Side chains and predicted binding of a nanobody to a bacterial XRE family regulator

The target, an XRE family transcriptional regulator from bacteria: MPTSKRPASDARKVFGIRLREARWERDLTLEDVAEKADMNWSYIAQVERGERNVSIDNLAALADAVDMALPDLLQPLPAGTDDQKTQAVSKKKKQTNG

The starting binder, a nanobody (VHH): EVQLVESGGGLVQTGGSLRLSCTASGSLSSFSVLGWYRQVPGTQYELVAGINRSERKGYEDSVKGRFTISRDNAKNTLYLQMNSLKPEDTGMYYCAGKIAGSPPYSWGQGTQVTVSS

Co-folded model of the target and the binder:
């Protein structure tokens, strides 16, 4: 069943952010996208926040509504500063033993 | 290609204000949309505010009426004025921009905003 059995995935958040970026770039309201996608605007707002487990057909309809290819709306977000710090810690010098 | 560097974060009390700055190494006018993003460590990112080429602004519902995005193209600087801050606004704040037809690019180190009760 769909109730909160697993946490929101990174894919939900990535799609939501990319959809909102595309919508804002095009000066579209939530209502504009809702009309084009034949969906409720409140549902689309939840999708943009990463709060919905969205079917692939609905992802495709949303991508079409904002005139984007679906893969472009799934492009990952950049890595944060903490990832760079983790890489730096692993460069300790090797100690020479006799 | 164009680097964006965030600054202006700090520690403030509930109800306080901060202004974040994001300075570009090149022209801001090249971006089709500019945005501010935030993350509490261990959580997912949120898109907080955005501004497009037509100067139209969008905001996440939880910050509407409290935050204002703006830009100064002469200074190549994007701003986020944050008023009436709440503890839930605490996080690392990043700026980023999208150029039409370009792949996404990394954001910098971010600037920490900490709101105490």
């Amino acid at each position: 069943m769909p109730t909160s059995k697993r946490p929101a995935s990174d894919a939900r958040k990535v799609f939501g952010i990319r959809l909102r970026e595309a919508r804002w770039e095009r000066d579209l309201t939530l209502e504009d996208v809702a009309e084009k996608a034949d969906m409720n605007w409140s549902y689309i707002a939840q999708v943009e926040r990463g709060e919905r487990n969205v079917s692939i057909d609905n992802l495709a309809a949303l991508a079409d509504a904002v005139d984007m290819a679906l893969p472009d709306l799934l492009q990952p977000l950049p890595a944060g500063t903490d990832d760079q710090k983790t890489q730096a810690v692993s460069k300790k010098k090797k100690q020479t033993n006799g | 290609e164009v680097q964006l560097v965030e600054s202006g974060g700090g520690l403030v009390q509930t109800g306080g204000s901060l202004r974040l700055s994001c300075t570009a190494s090149g022209s801001l006018s090249s971006f089709s949309v500019l945005g501010w993003y935030r993350q509490v460590p261990g959580t997912q990112y949120e898109l907080v505010a955005g501004i497009n080429r037509s100067e139209r602004k969008g905001y996440e519902d939880s910050v509407k009426g409290r935050f204002t995005i703006s830009r100064d193209n002469a200074k190549n600087t994007l701003y986020l004025q944050m008023n009436s801050l709440k503890p839930e606004d605490t996080g690392m704040y990043y700026c980023a921009g999208k150029i039409a037809g370009s792949p996404p690019y990394s954001w910098g180190q971010g600037t920490q905003v900490t709101v105490s009760s």

The site is largely helical and mixes charged target residues (D10, K13, R20, E21, E25, D27) with nonpolar ones (I17, W24, L77, P78). The binder's framework residues Y37, Q44, Y45, L47 and W107 cover much of it, while its CDR1 and CDR2 loops reach the target's W24, E25 and D27. Residues are numbered sequentially along each chain, without an antibody numbering scheme. All structures and binding effects here are computed, and only experiments could confirm them. Each variant is made from, and compared with, the best design so far.

1. Binder N52, in CDR2, hydrogen-bonds to the target's D27 and the backbone of W24. What does N52R do? Prediction: binding is expected to be much weaker, and no reliable complex emerges. Arginine could in principle pair with D27, but it is probably too long to reproduce asparagine's short-range hydrogen bonds.

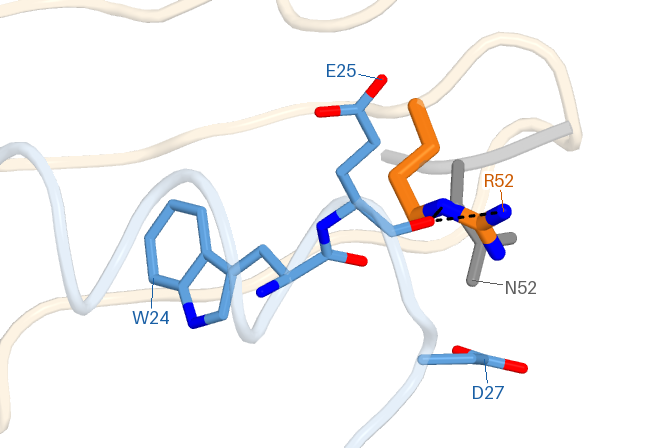
N52R beside target W24, E25 and D27, with the old side chain gray, the new one orange and target residues blue. These views use one predicted model apiece and draw its polar contacts as dashes; the text follows the consensus of the predictions, so the two can differ.

2. Binder G58, also in CDR2, grazes the target's W24. How does G58V fare? Prediction: the variant is expected to be a far weaker binder, with no dependable placement on the target. Valine branches right next to the backbone and may crowd this spot or distort the loop.

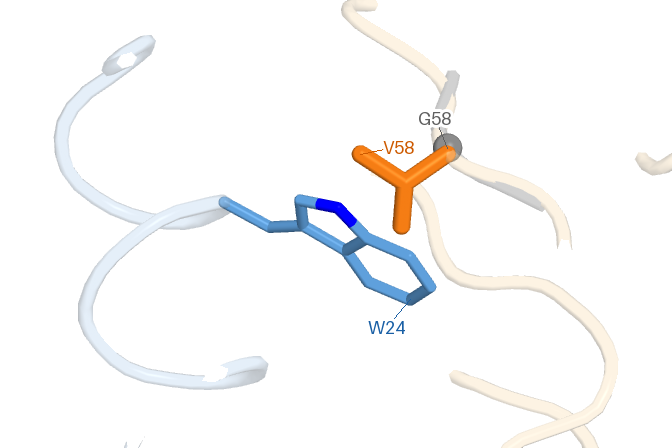
An overlay of G58V near target W24.

3. Binder R56, in CDR2, lies against the target's D27 and forms a salt bridge with it. What follows from R56H? Prediction: computed affinity rises, and this becomes the best design so far. Histidine still rests on D27, with a hydrogen bond replacing the salt bridge. Its shorter, less flexible side chain may cost less to hold in place.

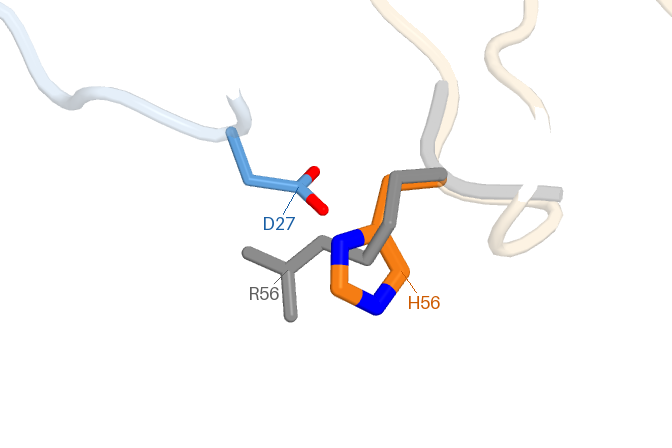
R56H next to target D27.

4. Binder Y105, in CDR3, brushes the target's P78. What is the effect of Y105I? Prediction: modelled binding is essentially unchanged, and the substitution is not kept. Isoleucine makes no lasting contact with the target, which suggests that the tyrosine ring contributes little here.

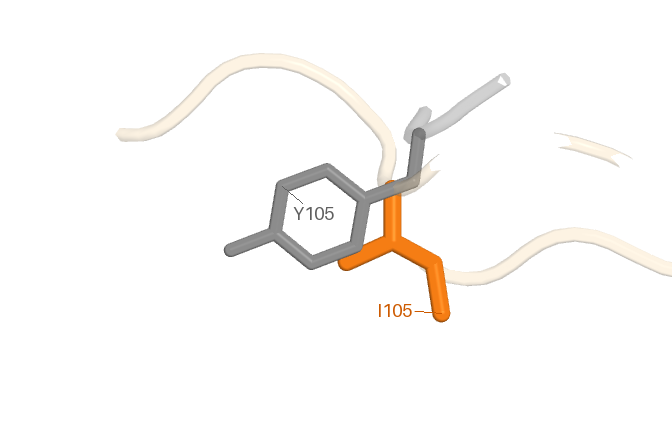
Y105I, with no target residue near enough to draw.

5. Binder P104, in CDR3, lightly touches the target's R18 and E21. How does P104D compare? Prediction: the expected affinity falls. Aspartate finds no stable partner, although the binder's Y105 now lies against E21 and hydrogen-bonds to it. Replacing proline may let the loop and its tyrosine settle less favorably, but the contacts alone do not explain the decline.

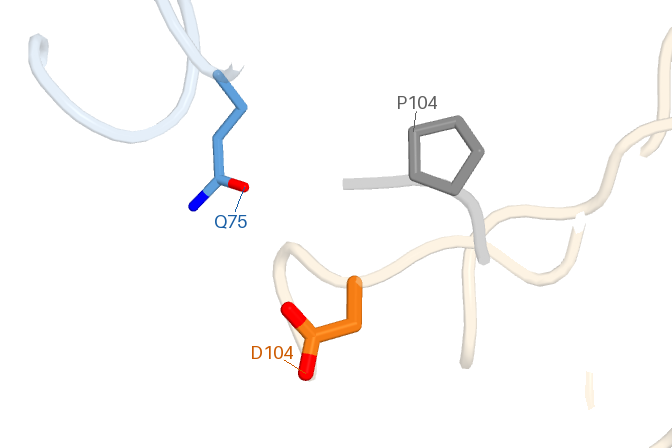
An overlay of P104D near target Q75.

6. Binder N52 hydrogen-bonds to the target's D27 and W24 backbone, while Y105 skims P78. What happens with N52D+Y105I? Prediction: computed binding is much weaker, and the model cannot place the binder with confidence. Since Y105I alone made little difference, N52D is the likely cause. Aspartate has asparagine's shape but lacks its hydrogen-bond donor, and it would bring a negative charge up to D27.

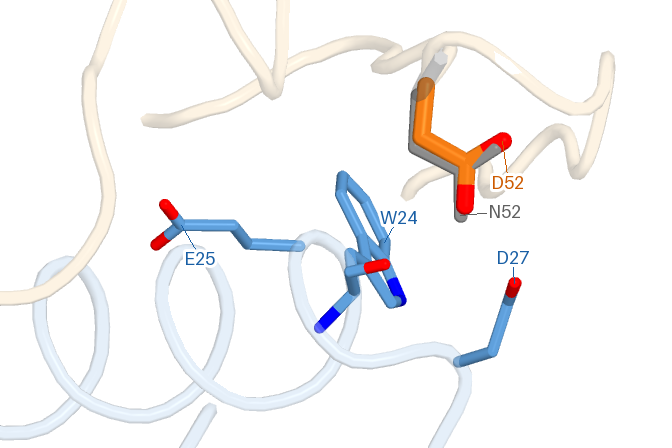
An overlay of N52D near target W24, E25 and D27.

7. Binder Y59, in CDR2, has only slight contact with the target's W24. What does Y59G do? Prediction: modelled affinity falls sharply, with no reliable binding arrangement. So small a contact hardly accounts for this. The tyrosine may instead support the binder's own structure around CDR2.

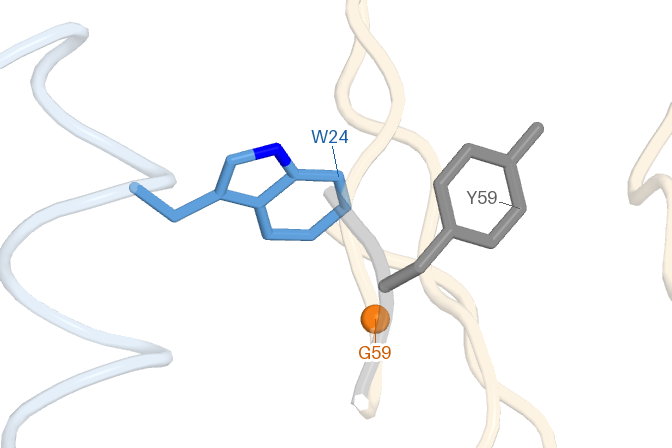
Y59G near target W24.

8. Binder G58 grazes the target's W24, and P103 in CDR3 grazes Q75. How does G58A+P103R fare? Prediction: a much weaker binder is expected. Alanine packs against W24, while arginine holds no lasting contact. Elsewhere, binder Y105 gains packing and a hydrogen bond with target E21, but binder E60 loses its salt bridge to target R20. That loss may contribute, though neither substitution can be blamed individually.

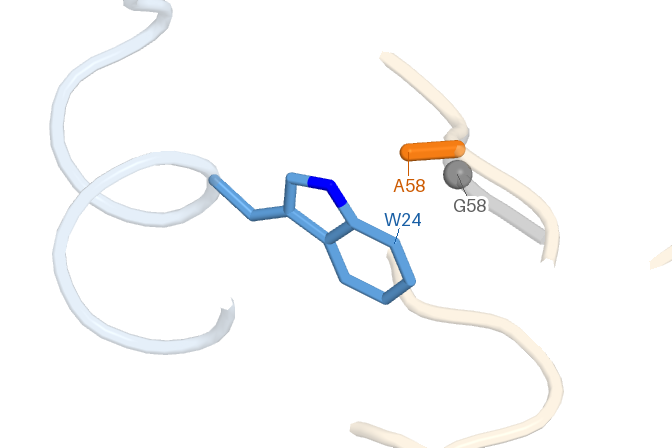
G58A beside target W24.

9. Binder G58 sits at the edge of the target's W24, and G101 in CDR3 has no consistent target contact. What comes of G58L+G101V? Prediction: computed affinity falls steeply, and no trustworthy complex forms. Both substitutions add bulk and restrict the backbone where glycine allowed freedom, so either or both could be responsible.

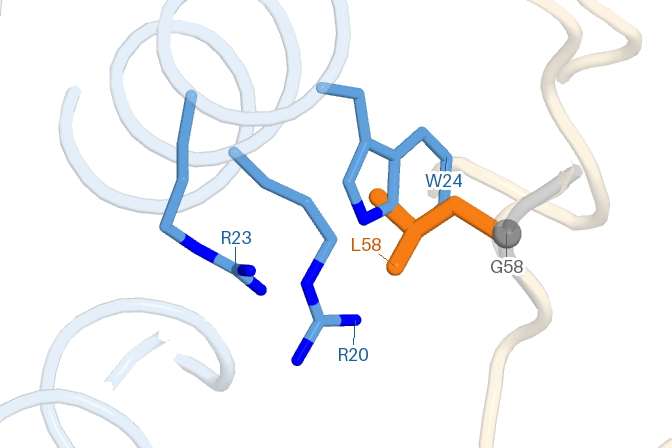
An overlay of G58L near target R20, R23 and W24.

10. Binder P104 makes glancing contact with the target's R18 and E21. What is the effect of P104G? Prediction: modelled binding is far weaker. Glycine keeps no target contact, and binder Y105 again packs and hydrogen-bonds with E21. As with P104D, the loop seems to rearrange unhelpfully when proline is replaced next to this tyrosine. Gaining a hydrogen bond does not guarantee a better design.

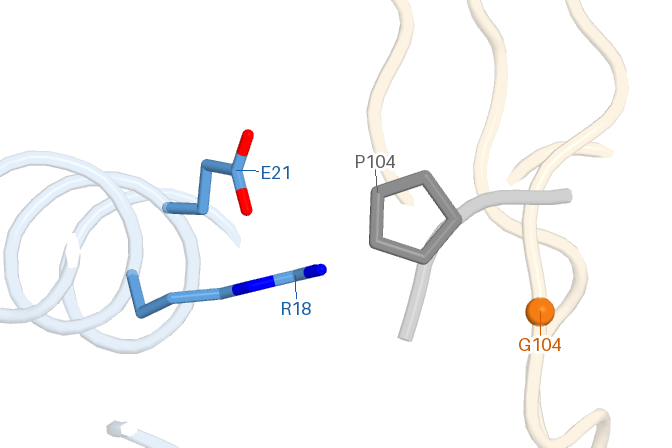
P104G near target R18 and E21.

11. Binder V33, in CDR1, rests against the target's E25. How does V33L compare? Prediction: computed binding is much stronger, and V33L joins R56H in the best design so far. Leucine reaches E21 and W24 as well as E25, probably filling space between the indole ring and the nonpolar stems of the two glutamates. The gain comes even though binder L47 loses contact with target I17, and binder E60 its salt bridge to target R20.

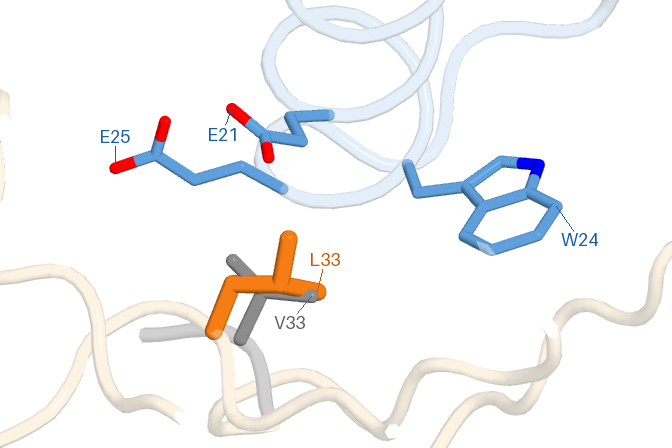
V33L among target E21, W24 and E25.

12. With L33 in place, binder G58 still only brushes the target's W24. What does G58L do on its own? Prediction: modelled affinity falls. Leucine packs against W24, and the backbone of binder L47 gains a hydrogen bond to target R20. However, binder L33 loses contact with target E25, and binder W107 loses a hydrogen bond to the target's A79 backbone. The added bulk appears to nudge the binder away from a better fit.

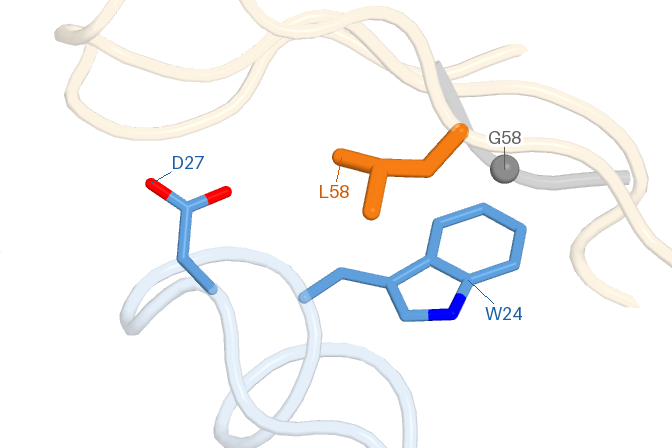
G58L beside target W24 and D27.

13. Starting from the same light contact between binder G58 and target W24, what follows from G58S? Prediction: expected binding stays about level, so glycine is retained. Serine packs against W24 without the losses seen for leucine. The position seems to have room for a small polar side chain, though the extra contact brings no clear benefit.

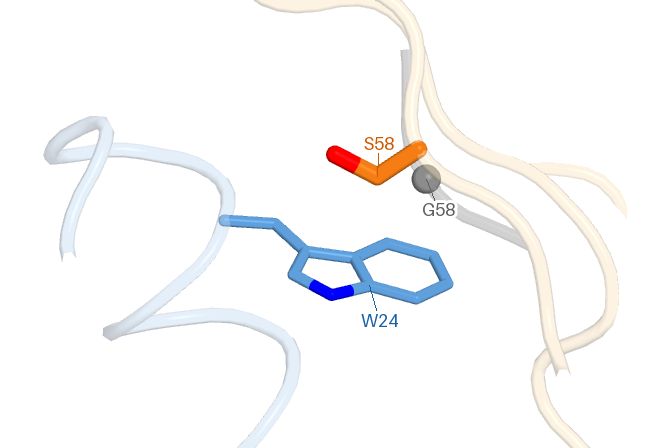
G58S beside target W24.

14. Binder G50, in CDR2, skims the target's W24, and Y105 skims E21 and P78. How does G50D+Y105D fare? Prediction: the variant is expected to be a much weaker binder and has no reliable position on the target. Aspartate at 50 could force a charge against W24, while aspartate at 105 could repel E21. The two effects cannot be separated.

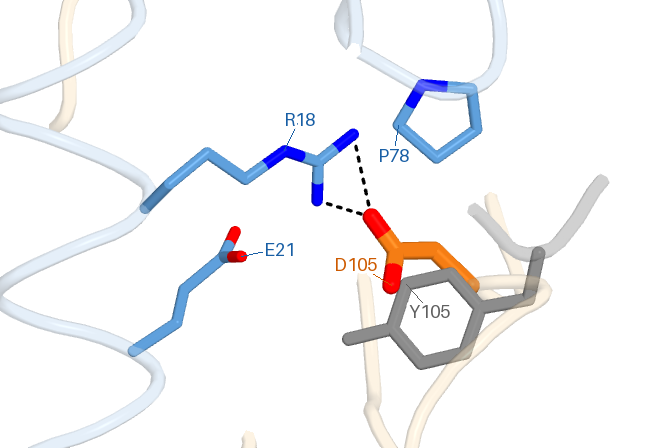
Y105D near target R18, E21 and P78.

15. Binder L33 packs against the target's E21, W24 and E25. What happens with L33H? Prediction: computed binding is weaker. Histidine keeps only the E21 contact, and binder W107 no longer rests on target L77. A flat, polar ring probably fills this space less well than leucine does, despite the acidic neighbors.

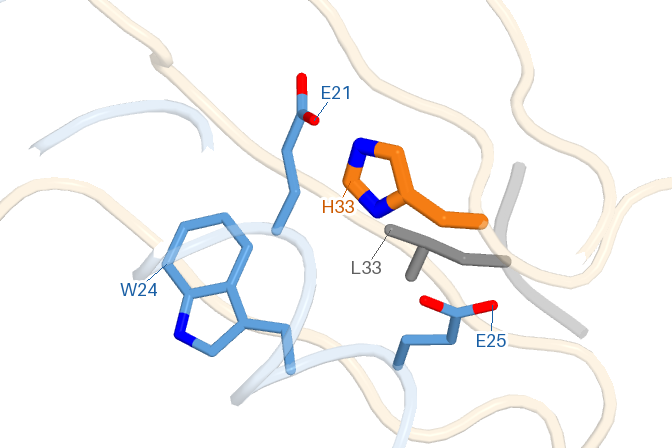
L33H among target E21, W24 and E25.

16. Binder Y59 lightly touches the target's W24. What is the effect of Y59R? Prediction: the expected affinity falls. Arginine keeps a similarly faint contact with W24, while binder Y94 loses its packing against target G80. The local contacts offer no clear explanation, but this result and Y59G both fit a structural role for the tyrosine.

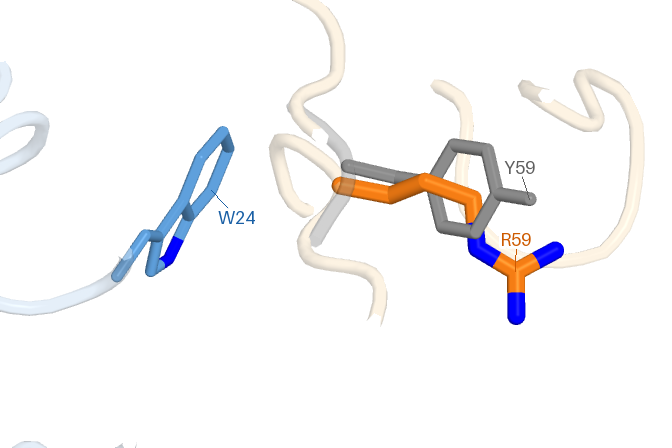
Y59R near target W24.

17. Binder P104 grazes the target's R18, Q75 and P76, and Y105 grazes E21 and P78. How does P104S+Y105S compare? Prediction: modelled binding is stronger, and both substitutions are kept. Neither serine holds a lasting target contact. Binder Y45 gains packing against target P78, while binder Y45 and W107 lose hydrogen bonds to the target backbone at G80 and A79, respectively. Unlike the earlier replacements of P104, this one also removes the neighboring tyrosine, which may let the framework settle better. Neither serine can be credited alone.

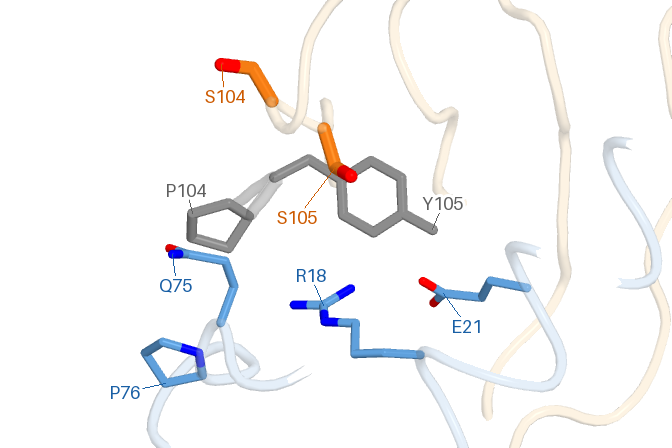
P104S+Y105S near target R18, E21, Q75 and P76.

The best design overall carries V33L+R56H+P104S+Y105S. Its modelled interface is confident, and its predicted binding is much stronger than that of the starting nanobody.

Its sequence: EVQLVESGGGLVQTGGSLRLSCTASGSLSSFSLLGWYRQVPGTQYELVAGINRSEHKGYEDSVKGRFTISRDNAKNTLYLQMNSLKPEDTGMYYCAGKIAGSPSSSWGQGTQVTVSS

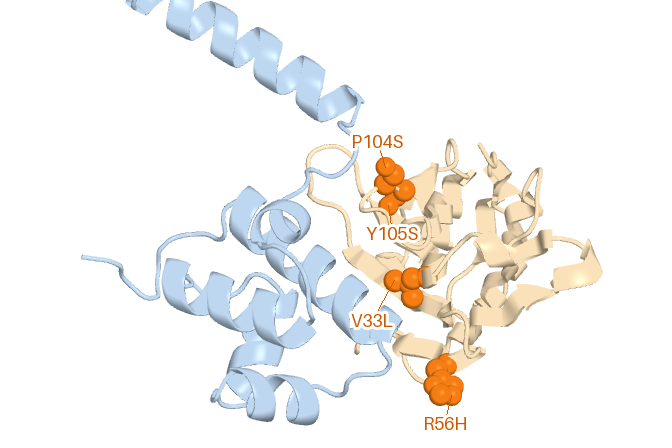
The final complex, with the target pale blue, the binder pale orange and the side chains that differ from the start as orange spheres.

The predictions favor a binder that combines nonpolar packing around the target's W24 with compact hydrogen-bonding groups facing the nearby acids. At binder position 33, leucine does better than valine or histidine, spanning target E21, W24 and E25. Asparagine at 52 bonds to target D27 and the W24 backbone, and histidine is preferred to arginine at 56, also facing D27. Binder S32 supplies a hydrogen bond to target E25.

The binder's framework carries the rest of the modelled interface, although these positions were never varied. Its aromatic Y37, Y45 and W107 cover the target's L77 and P78 patch, with Y37 also hydrogen-bonding to E21. Binder L47 lies on target R20 and W24, binder Q44 on target K13, and binder P41 and G42 meet target D82.

Elsewhere in the binder, the predictions favor glycine or serine at 58, tyrosine at 59, and serines together at 104 and 105. They argue against arginine or aspartate at 52, valine or leucine at 58, and replacing P104 with aspartate or glycine while Y105 remains. Placing a positive charge near this acidic site, or adding a contact, is not enough by itself to improve predicted binding.